Interviewer: The starting design is an antibody Fv against an ATPase from Cyanophyceae.

Target: MDVNEVLQFVDRLVFEQTGKHLDDVQKAIVEGTWQRQTYDNIAHECHVNKNYASDVGAELWQLLSQALGEDIKKTNFRSTLERVYIESSCLSRLSKLF

Starting Fv: VH: QVQLVQSGAEVKKPGASVKVSCKASGYFILTSPFHWVRQAPGQGLEYMGWIRFRNGKTNYAQKFQGRVTMTRDTSISTVYMEVRRLRSDDTAVYYCATGGNFLKVWGQGTLVTVSS VL: DIVMTQSPSSLSASVGDRVTITCRASQNIGDRLHWYQHEPGKAPKLLIYAADRLEGGVTSRFSGSGSGTDFTLTISTLQPEDFATYYCLQSYSSISTFGGGTKVDIK

Predicted structure:
Amino acid sequence: MDVNEVLQFVDRLVFEQTGKHLDDVQKAIVEGTWQRQTYDNIAHECHVNKNYASDVGAELWQLLSQALGEDIKKTNFRSTLERVYIESSCLSRLSKLF
Amino acid sequence: QVQLVQSGAEVKKPGASVKVSCKASGYFILTSPFHWVRQAPGQGLEYMGWIRFRNGKTNYAQKFQGRVTMTRDTSISTVYMEVRRLRSDDTAVYYCATGGNFLKVWGQGTLVTVSS
Amino acid sequence: DIVMTQSPSSLSASVGDRVTITCRASQNIGDRLHWYQHEPGKAPKLLIYAADRLEGGVTSRFSGSGSGTDFTLTISTLQPEDFATYYCLQSYSSISTFGGGTKVDIK
Repeated sequence: MDVNEVLQFVDRLVFEQTGKHLDDVQKAIVEGTWQRQTYDNIAHECHVNKNYASDVGAELWQLLSQALGEDIKKTNFRSTLERVYIESSCLSRLSKLF
Repeated sequence: QVQLVQSGAEVKKPGASVKVSCKASGYFILTSPFHWVRQAPGQGLEYMGWIRFRNGKTNYAQKFQGRVTMTRDTSISTVYMEVRRLRSDDTAVYYCATGGNFLKVWGQGTLVTVSS
Repeated sequence: DIVMTQSPSSLSASVGDRVTITCRASQNIGDRLHWYQHEPGKAPKLLIYAADRLEGGVTSRFSGSGSGTDFTLTISTLQPEDFATYYCLQSYSSISTFGGGTKVDIK
């Protein structure tokens, strides 16, 4: 799966949880975390300070944890989503076919 | 996008159980909760609880704890809601809904009548 | 349990009137407040989500406002098809709760 697929999946989870889509900082955190970047790098790329990026990230992980019913952190984000996305995509394709 | 089709109307006696099905067709996010809501005659909408389709986790409103069981069958994209030890005041139209925590998509409703 | 107090319980209005319906939450629920239209014999229909966001396909005559504890649904120009009962729902807590409903009758 590529980063655009990750962004779409995370955006749908956040939207179903909150009624709101990812903002630019949240998108940067998803992209950067998928690519194993630090909050320093992410904050630099989106022109915010590191503490703000970290705070937005923490809120994002809480939303995803609620949406998935699993503990999500920056350190396990990629591995968790790879597993869940594959499971969800397989079930979704079967649902569409039937 | 996603459509929800519920099982047909049922008539039950007090003390019996009823199990309503809600079949999802089309595309939906499998991490989404499926909610159950009922409306008794002359009453407002009453939230009963939810089940997460992906892992079967449930949470029930306190009023229904102990009498309601929600389950799902991933192979046929169906969720179920069962009410046990039925009373006459359980007569209602029962709805399933999904599409997020704001109940975007609804089933057509299932009338359950509980009478002696 | 979060209690949603909806008012009025019923109202009568004429086609073309501006109609206002309110919900008050027993605690701060942020913007996790949604509005539904319900006609007898049909499934409820989502109108407004996250306090003020219009659901796709819903006429812009409907609008929502508020945050925290006090919320308002407004129908700017009442039409004959707007005969229904309207409900608010909070999704702030793990278990949602509906308001008591507002029945809108046309004079």

How does it sit?

Designer: The heavy chain (HC) loops cover target helices around E16, L68 and E87, while the light chain (LC) meets target F15 and T18 to K20. Numbering runs sequentially along each chain. All structures and binding effects here are computed, not measured in a laboratory.

Interviewer: HC R54 forms salt bridges with target E70 and E87 and hydrogen-bonds to the L68 backbone. Would R to N at position 54 be a gain or a loss?

Designer: A predicted loss. Asparagine only grazes target L91, and is probably too short, as well as uncharged, to replace those links.

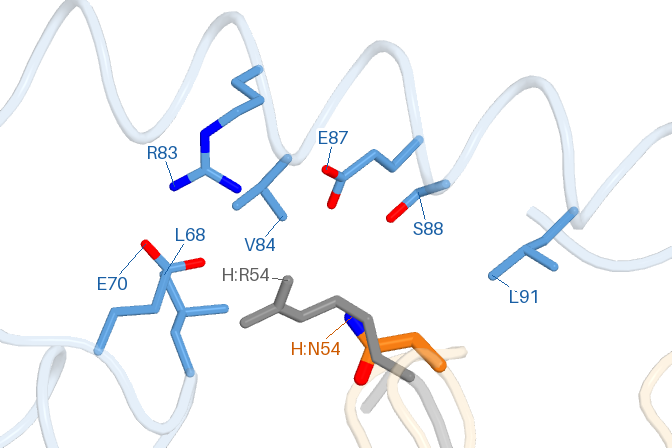
HC R to N at position 54, with the old side chain gray, the new orange, and target residues including E70 and E87 blue. In every panel, a dashed line is a polar contact in that particular model; the description keeps to bonds found in a majority of the models.

Interviewer: HC F28 rests against target S95. What would you expect from F to Y at position 28?

Designer: Probably stronger binding, so this mutant becomes the current lead. The tyrosine has no stable target contact here, leaving the gain unexplained.

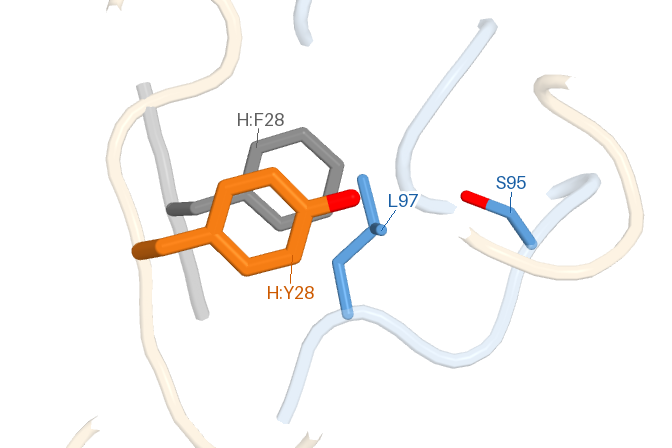
HC F to Y at position 28, with target S95 and L97.

Interviewer: HC G99 just brushes target E16. Might G to D at position 99 weaken binding?

Designer: Yes, poorer binding is expected. The aspartate puts a negative charge near target E16, and the two likely repel.

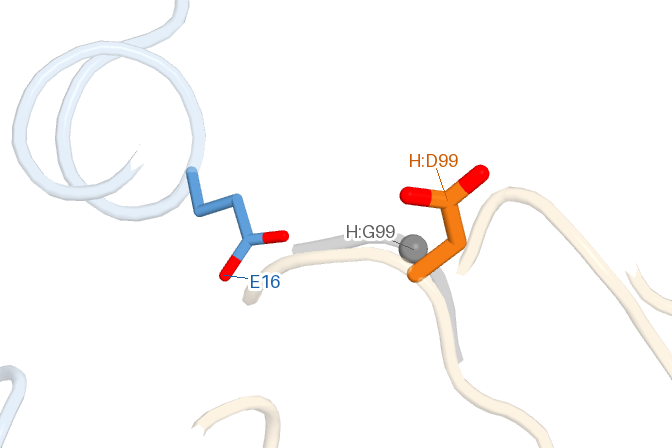
HC G to D at position 99, with target E16.

Interviewer: LC Y49, in the framework, lies against target F15 and G19. Is Y to N at position 49 a gain or a loss?

Designer: A computed loss. Asparagine scarcely reaches target G19 and leaves F15, suggesting that the ring provides useful packing.

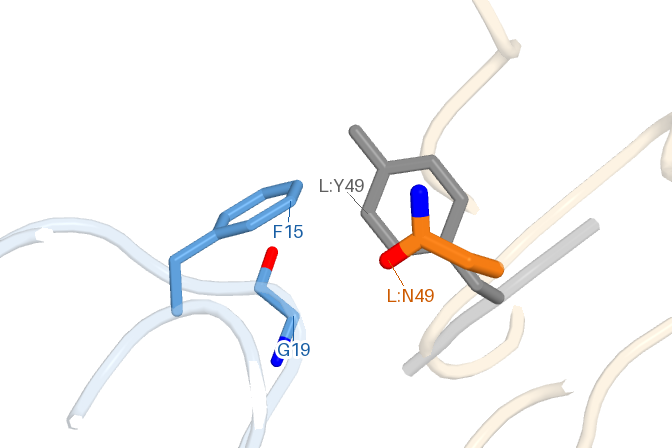
LC Y to N at position 49, with target F15 and G19.

Interviewer: LC R53 leans on target K20, positive beside positive. What should R to E at position 53 do?

Designer: Probably nothing to predicted binding, so arginine stays. Glutamate finds no lasting contact; lost packing may offset any relief from repulsion.

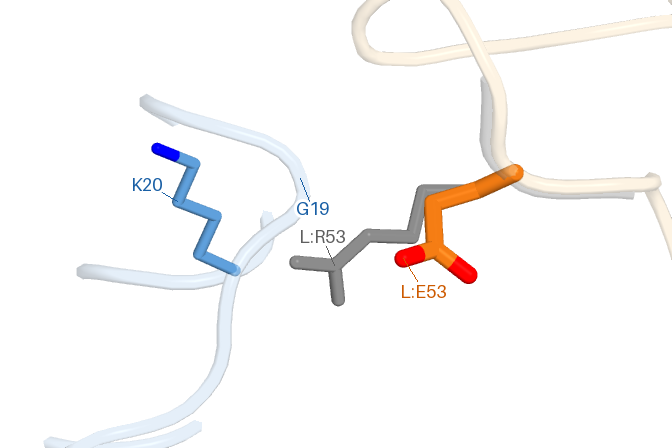
LC R to E at position 53, with target G19 and K20.

Interviewer: HC F102 nestles against target F15, E16 and G19. Might the mutant with F to I at position 102 bind more poorly?

Designer: Yes, that is the prediction. Isoleucine only skims all three, apparently unable to cover the surface as a broad ring does.

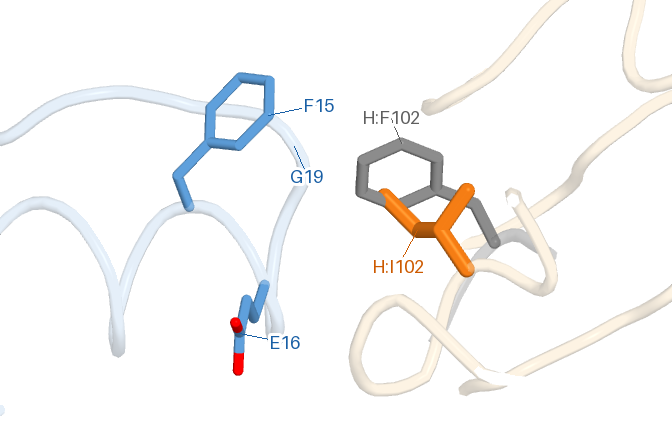
HC F to I at position 102, with target F15, E16 and G19.

Interviewer: HC S32 hydrogen-bonds to target E16. Would S to R at position 32 help or hurt?

Designer: It is predicted to hurt badly. Arginine forms a salt bridge with target E16, but HC I29 loses its contact there. The bulk may cost more than the charge pairing earns.

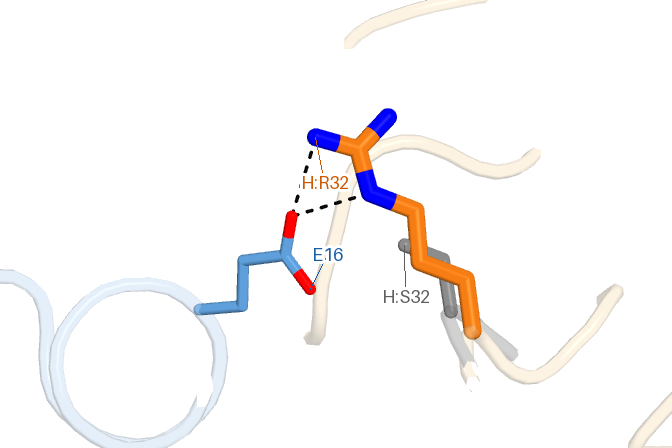
HC S to R at position 32, with target E16.

Interviewer: HC L30 sits against target S88 and L91. What do you expect of L to Y at position 30?

Designer: Stronger predicted binding, and the change joins the current lead. Tyrosine keeps both contacts and adds packing and a hydrogen bond with target E87. HC T31 also gains a hydrogen bond to target R12. Together these plausibly outweigh HC I29 leaving target R12 and E16.

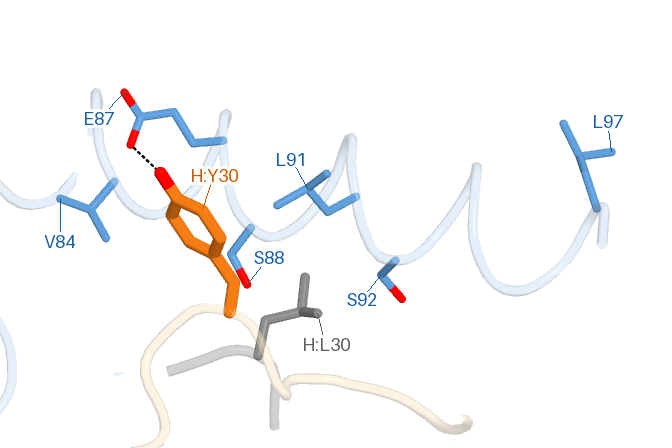
HC L to Y at position 30, with target E87, S88 and L91.

Interviewer: HC R54 still pairs with target E70 and E87 and touches V84. Might R to F at position 54 weaken binding?

Designer: Yes, it is expected to. The ring meets target L68 and V84, but both salt bridges vanish and HC Y30 loses target E87. As with asparagine, the missing charge is a likely cause.

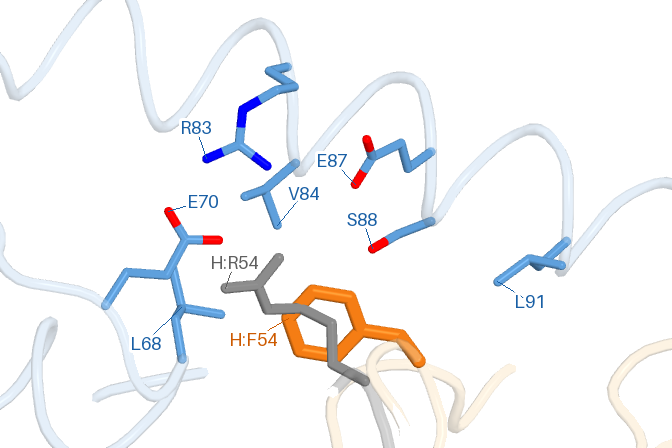
HC R to F at position 54, with target L68, E70, V84 and E87.

Interviewer: HC Y27 contacts target K96. Is Y to V at position 27 a gain or a loss?

Designer: Neither, as modelled, so tyrosine stays. Valine makes no consistent target contact, suggesting that this one contributes little.

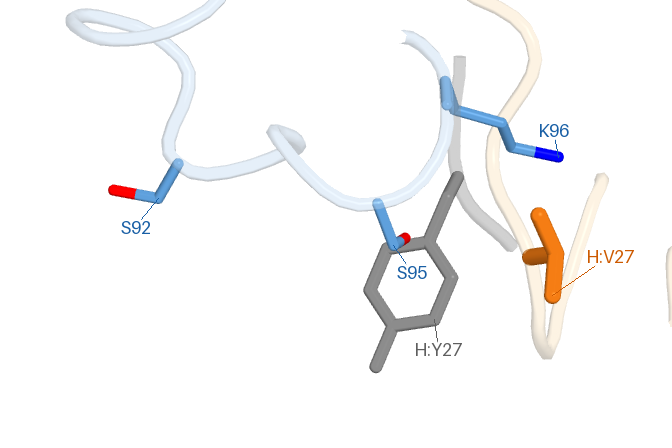
HC Y to V at position 27, with target S92, S95 and K96.

Interviewer: HC G100 lightly touches target E16. What would G to D at position 100 do?

Designer: Greatly weaken predicted binding. Aspartate lies against target R12, while HC N101 loses its backbone hydrogen bond to target E16 and HC F102 loses target F15. Glycine may allow a loop fit that aspartate disrupts.

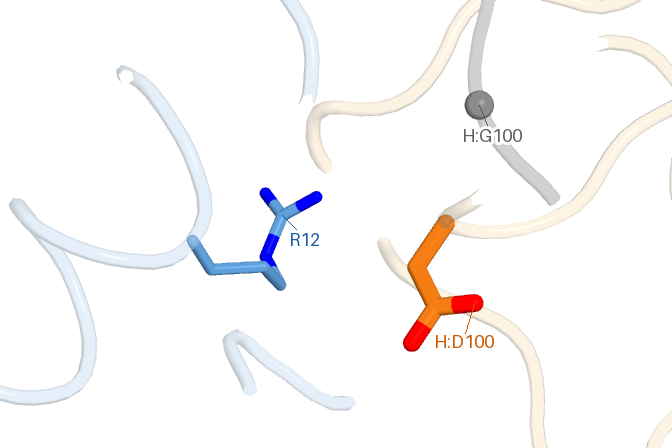
HC G to D at position 100, with target R12 and the old binder overlaid on the new pose.

Interviewer: HC T31 touches target F9 and L68 and hydrogen-bonds to R12. Might T to N at position 31 give poorer binding?

Designer: Yes, poorer binding is predicted. Asparagine keeps target L68 but trades F9 and R12 for L13 and a hydrogen bond to S88. Threonine's methyl group may suit this partly hydrophobic patch better.

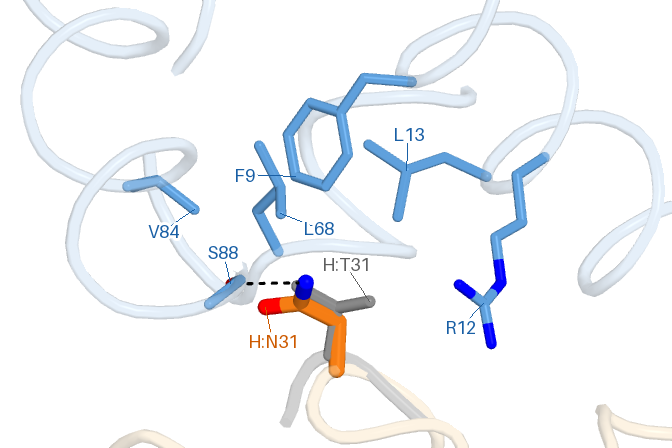
HC T to N at position 31, with target F9, R12, L13, L68 and S88.

Interviewer: HC P33 grazes target E16. Would P to K at position 33 be a gain or a loss?

Designer: A predicted gain, carried into the current lead. The contacts don't explain it: lysine has no steady target partner, and HC S32 loses its hydrogen bond to target E16.

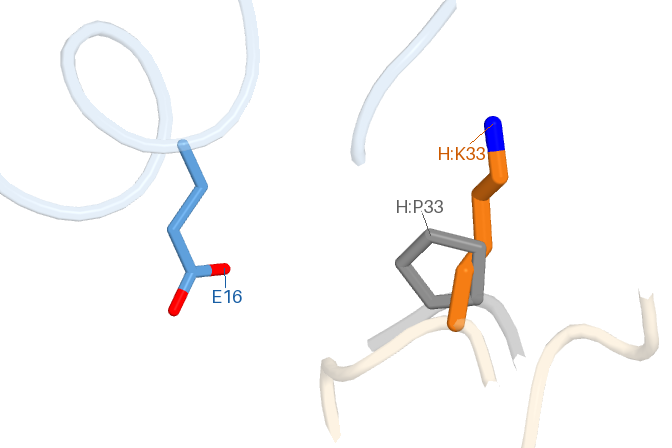
HC P to K at position 33, with target E16.

Interviewer: HC R52 hydrogen-bonds to the target backbone at Q66 and A67 and rests on L68 and G69. What should R to L at position 52 do?

Designer: Probably strengthen binding, making this mutant the current lead. Leucine keeps only target L68, but its neighbors engage: HC N55 hydrogen-bonds to that residue's backbone, HC K57 meets target G69, and HC R54 regains target V84. A smaller hydrophobic side chain may let the loop settle closer.

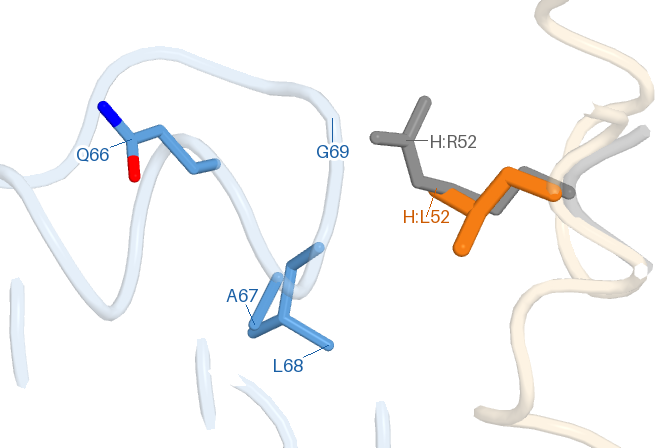
HC R to L at position 52, with target Q66 through G69.

Interviewer: HC G99 still skims target E16. Might G to H at position 99 weaken binding?

Designer: Yes, weaker binding is expected. Histidine also hardly reaches target E16, though HC N101 gains a hydrogen bond to target Q17. Since aspartate loses too, the loop may need glycine's small size or flexibility.

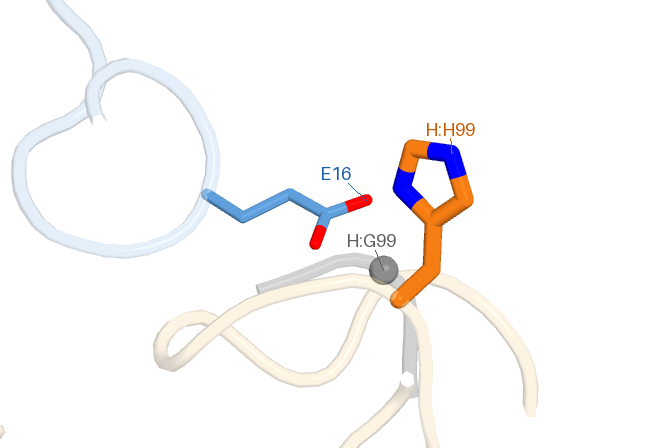
HC G to H at position 99, with target E16.

Interviewer: Which design comes out best?

Designer: The one carrying HC Y28, Y30, K33 and L52, predicted to bind far better than the start, with a confidently modelled interface.

Its sequence: VH: QVQLVQSGAEVKKPGASVKVSCKASGYYIYTSKFHWVRQAPGQGLEYMGWILFRNGKTNYAQKFQGRVTMTRDTSISTVYMEVRRLRSDDTAVYYCATGGNFLKVWGQGTLVTVSS VL: DIVMTQSPSSLSASVGDRVTITCRASQNIGDRLHWYQHEPGKAPKLLIYAADRLEGGVTSRFSGSGSGTDFTLTISTLQPEDFATYYCLQSYSSISTFGGGTKVDIK

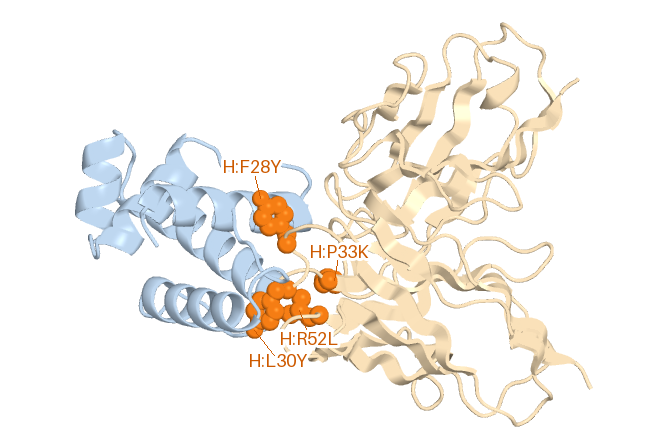
The final complex, with the target pale blue, the binder pale orange and the changed side chains as orange spheres.

Interviewer: What does this target want from a binder?

Designer: The predictions favor arginine at HC 54 for target E70 and E87, with tyrosine at HC 30 reaching E87, S88 and L91. They favor leucine at HC 52 against target L68, threonine at HC 31 by target F9 and R12, and aromatic rings at HC 102 and LC 49 over target F15 and G19. HC K33 and Y28 are preferred for less clear reasons, although in the final model Y28 lies against target R12 and K96 to F98.

Near target E16, they favor staying small, with serine at HC 32 and glycines at HC 99 and 100, and preserving the backbone hydrogen bond from HC N101. They argue against acids or bulk at those small positions, even when a new salt bridge is on offer.